The target, a bacterial protein of the polyketide cyclase / dehydrase and lipid transport family, has this sequence: MPRMPRPGAVRDRHGLTLPRGERVLAWARAADGSVVAGSRDALHAAEPDGGTLRIAWEQVEAADWDQDTGVLRVSEVGAWGSARPEHAWTFEDTGRLLELVRERVTASVLFQRHVPVAGRRGLRVIARRAPSGAAPVQWVYEYDEGLDPDDPTVRASAAAALAQAREQLGEL

The starting binder is a nanobody with this sequence: QVQLVESGGGLVQAGGSLRLSCAASGFTVEDVNMYWYRQAPGKEREWVAAIYIINGMTEYADSVKGRFTISRDNAKNTVYLQMNSLKPEDTAVYYCYVRLINEYWGQGTQVTVSA

The two are predicted to dock like this:
């Protein structure tokens, strides 16, 4: 029985749904039976129950590996002011997947600057974009521990830092 | 207003060394990823090296690993490519590159490695 893939996507031998011309560069099987893989453009996952996930590298806000528990935690940028989607998988062996994830997320960060607000404490203004192509830039703040993002002084500093960063990047 | 100006190219014998410089203006090199590319006669432009803003991570094409080193001097707003143990196949025009909203290339600097 032939499989009928979605337009512009195909399933591979791991049950991953990949856009045409995109291939797996590294993969690992999680403890729950999920397959997690990286392509040039995205992180992919296929769950045992047939669920699939694709996160473009520029939409990965953070990827953290906990060596003691073997958990890879991936967060998405998400919408401004909303909770960031999080995903976690447990691995005994990540193969080359962890190295690929780190490399791809690193390449997706276009701009980063720390701006002090209170002494040495401040915020980081980050621009993310697909490692190739003309996708829109996504702007993210990271606040140092102890800063209140809702404090009016912090918000004013964040807005000023973003304006300066956009100007330097050529958005204005 | 973004400009990249390469320098330091020249003629050198195989086994020699050169250091290329890329002076940047219109942006701060410390805040962005910076790259070197090269283009040999009759070939497509190929990536050579990258220096990333995250942890100062560097990355190299297999053909130059262990021989070339990318670095930056933030006070001078300049990126370097130290090229050691040069081979005739390293002969190319070398370009500094940055991707902001737009892509920017330098004018290139010629490196010629004689046997």

The site spans a target helix running through Glu99, Glu103, Thr106 and Ala107, then Val109 and a strand from Leu110 to Arg113. It also takes in target Arg129, the loop that follows it, and the stretch from Gln168 to Glu171. In the starting complex, the binder's CDR1 loop meets the strand, CDR2 lies against the helix, and CDR3 reaches target Arg129 and Leu169. Residues are numbered sequentially along each chain, not by an antibody scheme.

Nothing here rests on binding measurements: every structure and every effect is predicted. Each round mutates the best design so far, called the reference.

## Round 1: Tyr52Arg

The predicted affinity with Tyr52Arg is severely compromised. In the reference, this CDR2 tyrosine rests against target Thr106 and Ala107. The arginine variant cannot be placed reliably on the target, so there are no new contacts to compare. A long, charged side chain may be ill suited to these small, neutral helix residues.

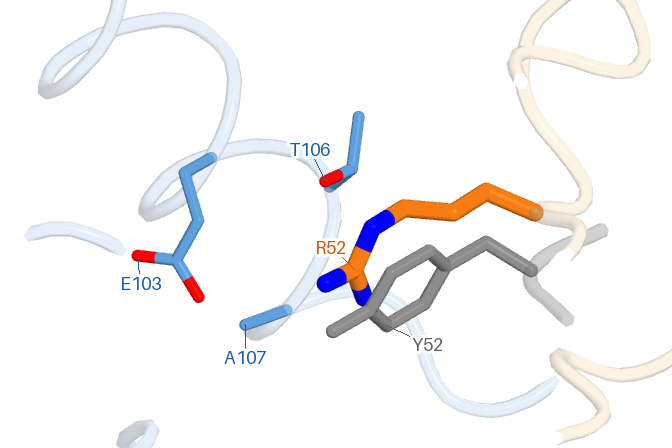
Tyr52Arg, with the old side chain in gray, the new one in orange, and target Glu103, Thr106 and Ala107 in blue. These views use one predicted model apiece and draw its polar contacts as dashes; only those that persist from model to model count as bonds in the text.

## Round 2: Asp31Ile

Predicted binding with Asp31Ile worsens sharply. Asp31, in CDR1, lies against target Phe111 and Arg113, forms a salt bridge with that arginine, and shares a backbone hydrogen bond with target Gln112. Isoleucine yields no dependable model of the complex, plausibly because a hydrocarbon cannot replace the charge pairing.

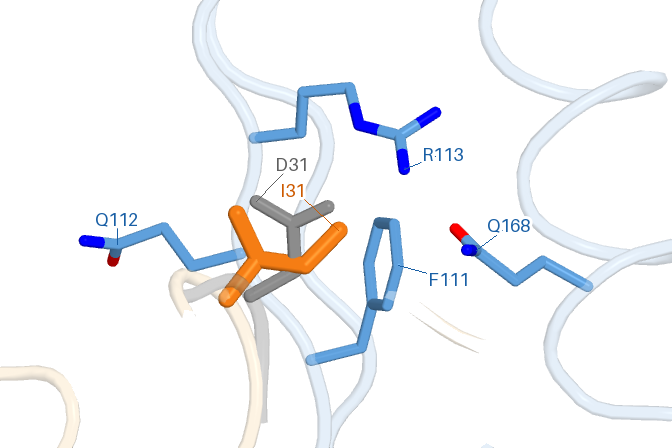
Asp31Ile, overlaid on the reference pose, with target Phe111, Gln112, Arg113 and Gln168.

## Round 3: Asp31His

Introduced into the reference, Asp31His produces a large loss in predicted binding. Again no reliable pose emerges. Histidine can form hydrogen bonds but offers target Arg113 no negative charge, which suggests that polarity alone is not enough here.

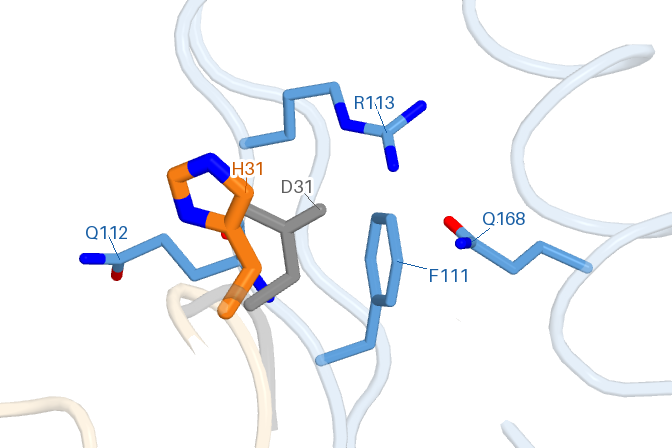
Asp31His, superimposed on the reference pose, beside target Phe111, Gln112, Arg113 and Gln168.

## Round 4: Glu59Met

Judged against the reference, Glu59Met confers improved predicted binding and is carried forward. The CDR2 glutamate sits close to target Glu103, bringing two negative charges together. Methionine is neutral and flexible, and settles against both Glu99 and Glu103 of the target. Binder Tyr52 also gains a hydrogen bond to target Glu103. Relief of repulsion, helped by the added packing, is the likely explanation.

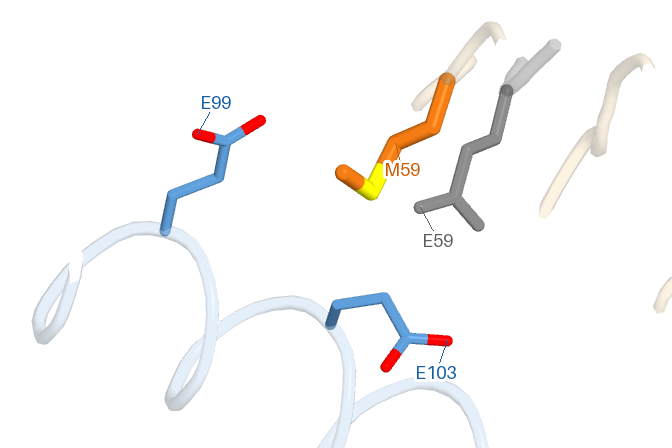
Glu59Met beside target Glu99 and Glu103.

## Round 5: Asn33Gln

Computed affinity for Asn33Gln is badly compromised. Asn33, in CDR1, hydrogen bonds to the backbone of target Val109, whereas glutamine leans on target Thr106 instead. Binder Tyr52 loses its hydrogen bond to target Glu103, and a new salt bridge from binder Lys65 to target Glu99 does not compensate. One extra methylene apparently puts the amide out of register with its backbone partner.

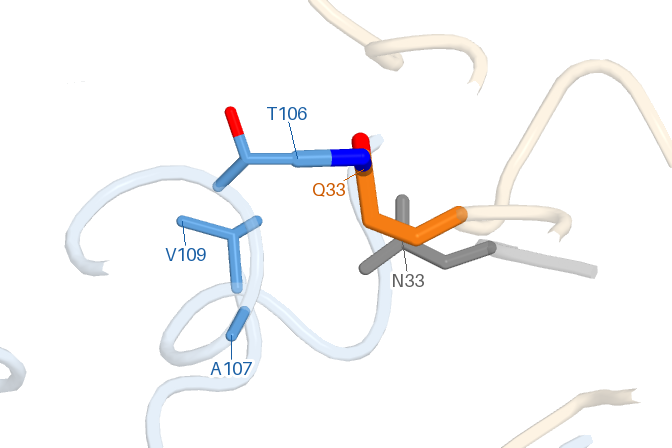
Asn33Gln with target Thr106, Ala107 and Val109.

## Round 6: Tyr52Val, Arg99Trp and Asn102Trp

Modelled binding with Tyr52Val, Arg99Trp and Asn102Trp worsens greatly. In the reference, binder Tyr52 engages the helix, while CDR3 Arg99 hydrogen bonds to the backbone of target Ala130, Pro131 and Gly133. Binder Asn102 has no consistent contact. The variant has no trustworthy pose. Tryptophan is unlikely to reproduce arginine's several hydrogen bonds, but the three effects cannot be separated.

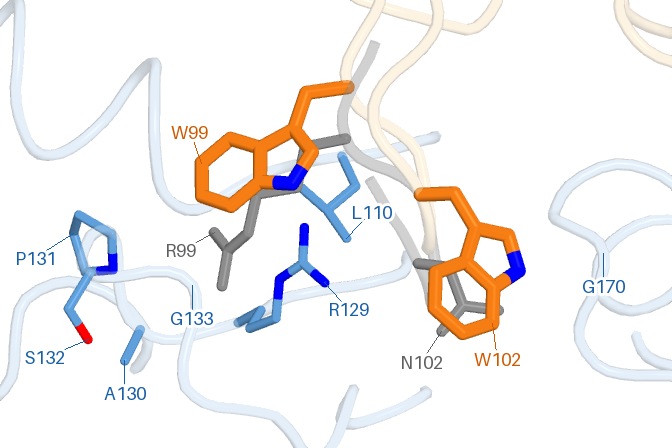
Arg99Trp and Asn102Trp near target Leu110, Arg129 through Gly133, and Gly170.

## Round 7: Phe27Tyr, Leu100Tyr and Ile101Tyr

Introduced together, Phe27Tyr, Leu100Tyr and Ile101Tyr produce a steep loss in predicted binding. Binder Phe27 only grazes target Gln168, but CDR3 Leu100 and Ile101 both press against target Leu169 and hydrogen bond through their backbones to target Arg129. The variant's placement is uncertain. Adjacent rings might crowd this segment, although no single mutation can be blamed.

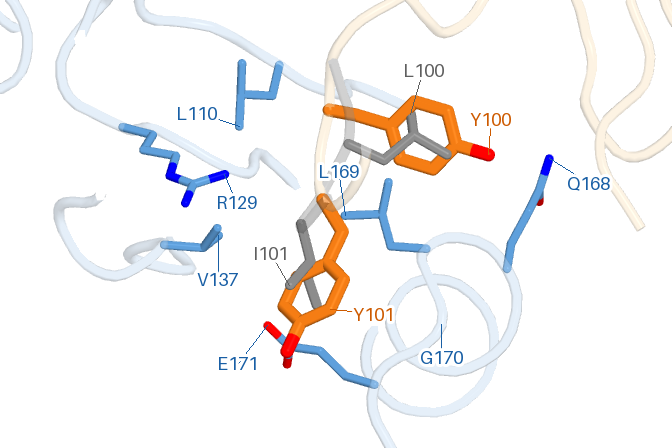
Leu100Tyr and Ile101Tyr among target Leu110, Arg129, Val137 and Gln168 through Glu171.

## Round 8: Thr28Asp, Tyr52Leu and Met59Glu

Compared with the reference, Thr28Asp, Tyr52Leu and Met59Glu confer diminished predicted binding. In CDR1, position 28 trades a backbone hydrogen bond to target Gln168 for a salt bridge with target Arg113. Binder Leu52 keeps only the contact with target Thr106, and the restored Glu59 makes no lasting contact. Returning an acid to the acidic helix probably contributes, in keeping with round 4.

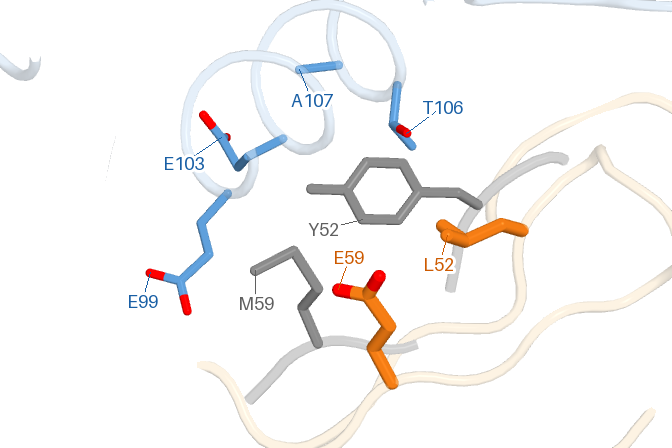
Tyr52Leu and Met59Glu with target Glu99, Glu103, Thr106 and Ala107.

## Round 9: Gly26Ile, Arg99Val and Leu100Val

Expected affinity with Gly26Ile, Arg99Val and Leu100Val is heavily compromised. Binder position 26 stays peripheral, and Val100 retains leucine's contacts. Val99, however, only brushes target Leu110 and Arg129 and makes none of arginine's hydrogen bonds to the loop. Binder Ile101 also loses its backbone bonds to target Arg129 and Leu169. These combined losses seem to outweigh new contacts with target Leu172.

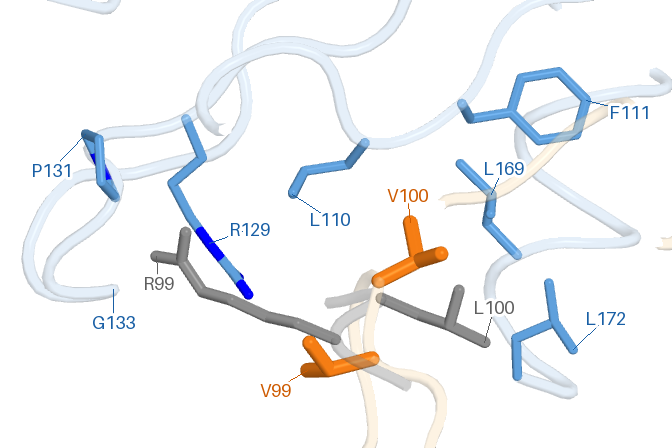
Arg99Val and Leu100Val with target Leu110, Phe111, Arg129, Pro131, Gly133, Leu169 and Leu172.

## Round 10: Phe27Tyr, Ile53Ser and Ile101Trp

Predicted binding with Phe27Tyr, Ile53Ser and Ile101Trp improves, and all three join Met59 in the reference. Binder Tyr27 still just skims target Gln168. In CDR2, Ser53 exchanges isoleucine's packing against target Val109, Phe111 and Gln112 for a hydrogen bond to Gln112. In CDR3, Trp101 preserves both backbone hydrogen bonds and covers target Val137 and Gly170 as well as Leu169 and Glu171. Binder Lys65 gains a salt bridge with target Glu99. Both the hydroxyl and the broad ring could help, but neither is tested alone.

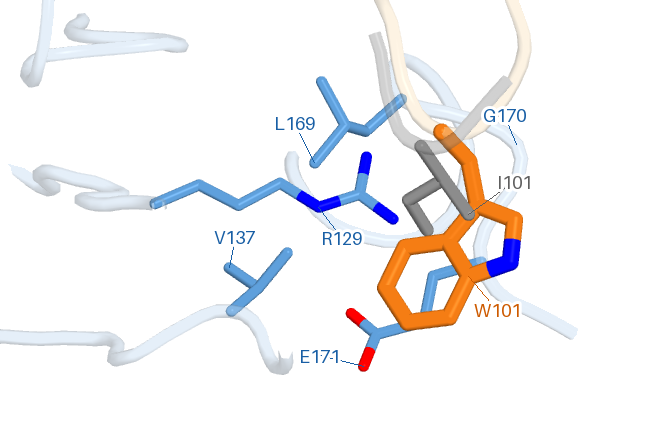
Ile101Trp with target Arg129, Val137, Leu169, Gly170 and Glu171.

## Round 11: Leu100Ile

Introduced into the reference, Leu100Ile produces a large loss in computed binding. Both isomers touch target Leu169 and make the backbone hydrogen bond to target Arg129, so the local contacts do not explain it. Elsewhere, binder Arg99 parts from target Leu110, and binder Met59 and Lys65 from target Glu99. Branching closer to the backbone may shift how the binder sits.

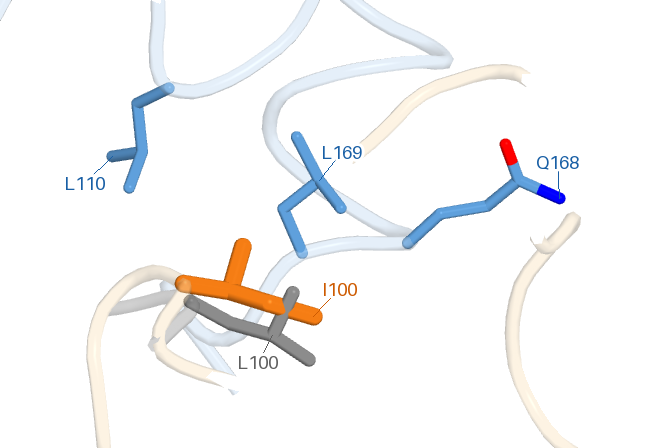
Leu100Ile beside target Leu110, Gln168 and Leu169.

## Round 12: Tyr27Lys, Asp31Phe and Ser53Val

Judged against the reference, Tyr27Lys, Asp31Phe and Ser53Val confer much weaker predicted binding. Besides altering a marginal contact with target Gln168, they remove the carboxylate that pairs with target Arg113 and the hydroxyl that bonds to target Gln112. No convincing pose results. Rounds 2 and 3 suggest that losing binder Asp31 could suffice.

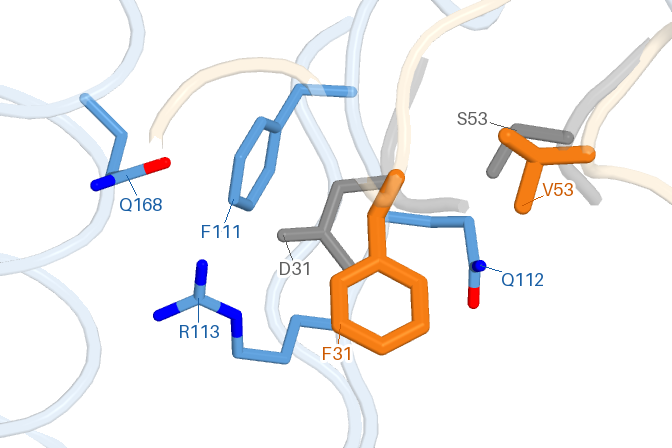
Asp31Phe and Ser53Val, overlaid on the reference pose, with target Phe111, Gln112, Arg113 and Gln168.

## Round 13: Tyr27Trp, Thr28Phe and Ile54Pro

Modelled affinity for Tyr27Trp, Thr28Phe and Ile54Pro is seriously compromised. Binder Trp27 remains at the margin, and Phe28 lacks threonine's backbone bond to target Gln168. In CDR2, Pro54 keeps contact with target Gln112 but not Val109. Binder Trp101 also loses its backbone bond to target Leu169. The new rings appear to add little packing, and the damage cannot be traced to one mutation.

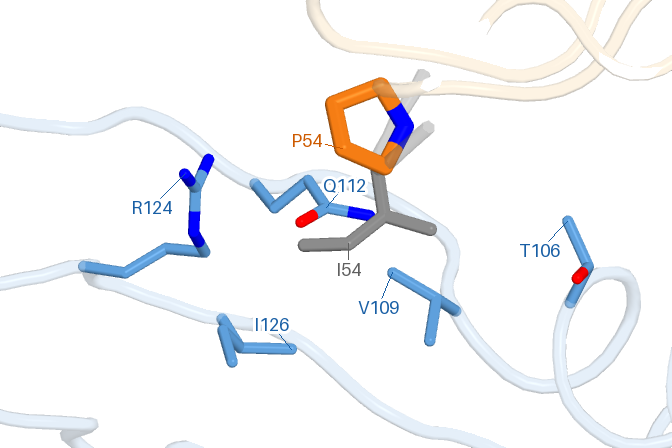
Ile54Pro with target Thr106, Val109, Gln112, Arg124 and Ile126.

## Round 14: Ser53Arg

Predicted binding with Ser53Arg worsens drastically. The serine's hydrogen bond to target Gln112 disappears, and the binder adopts a different pose in which arginine bonds to the backbone of target Ala107. The original arrangement probably cannot accommodate so long a charged side chain.

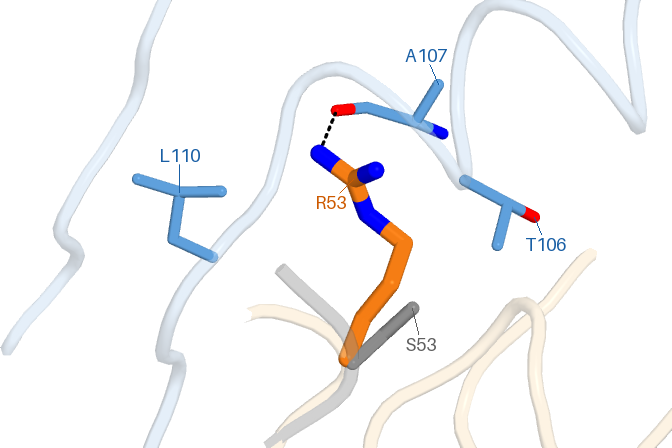
Ser53Arg, with the reference binder overlaid on the new pose, near target Thr106, Ala107 and Leu110.

## Round 15: Ser53Thr

Introduced into the reference, Ser53Thr produces essentially no net change in predicted binding, so serine stays. Threonine keeps the hydrogen bond to target Gln112 and adds packing against it, while binder Asn33 loses a bond to the backbone of target Ala107. Either small hydroxyl side chain seems to serve.

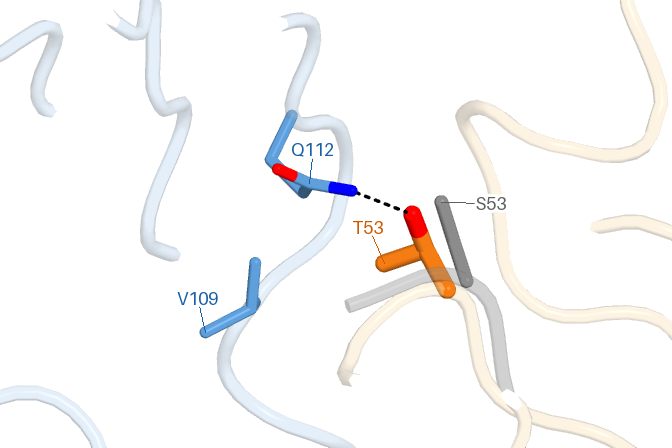
Ser53Thr beside target Val109 and Gln112.

## Round 16: Tyr52Pro

Judged against the reference, Tyr52Pro confers improved predicted binding and is kept. Proline gives up tyrosine's contacts with target Glu103 and Ala107, touching only Thr106. Binder Asn33 moves a hydrogen bond from the backbone of target Ala107 to that of Thr106, binder Met59 shifts from target Glu99 toward Thr106, and binder Thr28 gains a hydrogen bond to target Gln168. The compact, rigid ring may shape CDR2 so that other residues seat better.

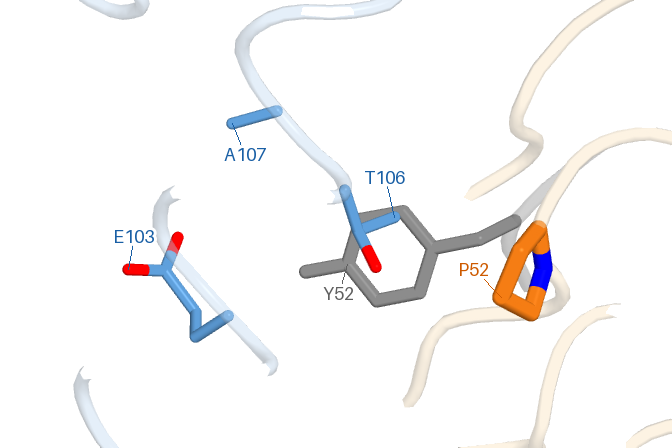
Tyr52Pro with target Glu103, Thr106 and Ala107.

## What the target asks of a binder

The best design carries Phe27Tyr, Tyr52Pro, Ile53Ser, Glu59Met and Ile101Trp, and is predicted to bind far better than the starting nanobody, in a confidently modelled complex. Its sequence is: QVQLVESGGGLVQAGGSLRLSCAASGYTVEDVNMYWYRQAPGKEREWVAAIPSINGMTMYADSVKGRFTISRDNAKNTVYLQMNSLKPEDTAVYYCYVRLWNEYWGQGTQVTVSA

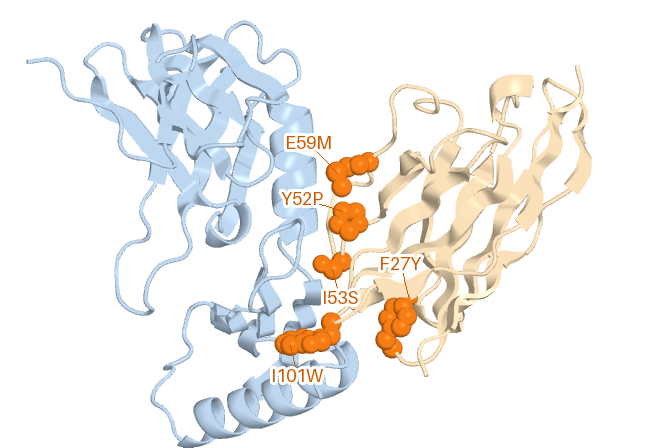
The whole final complex, with the target in pale blue, the binder in pale orange, and side chains that differ from the start as orange spheres.

The predictions favor a binder that hydrogen bonds to the target's backbone at several points and respects its local charges. In CDR1, that means Asp31 opposite target Arg113 and the short amide of Asn33 at the end of the target helix. In CDR2, they favor proline at 52, serine or threonine at 53 to meet target Gln112, and neutral methionine at 59 beside target Glu103. In CDR3, they favor Arg99 for the target loop backbone, leucine at 100, and a broad hydrophobic side chain such as Trp101 over target Val137 and Leu169, although positions 99 and 101 are varied only in combinations.

The same predictions argue against removing the acid at binder position 31, lengthening the amide at 33, placing arginine at 52 or 53, and restoring an acid at 59. Even the seemingly conservative exchange of leucine for isoleucine at 100 is expected to cost a great deal of binding.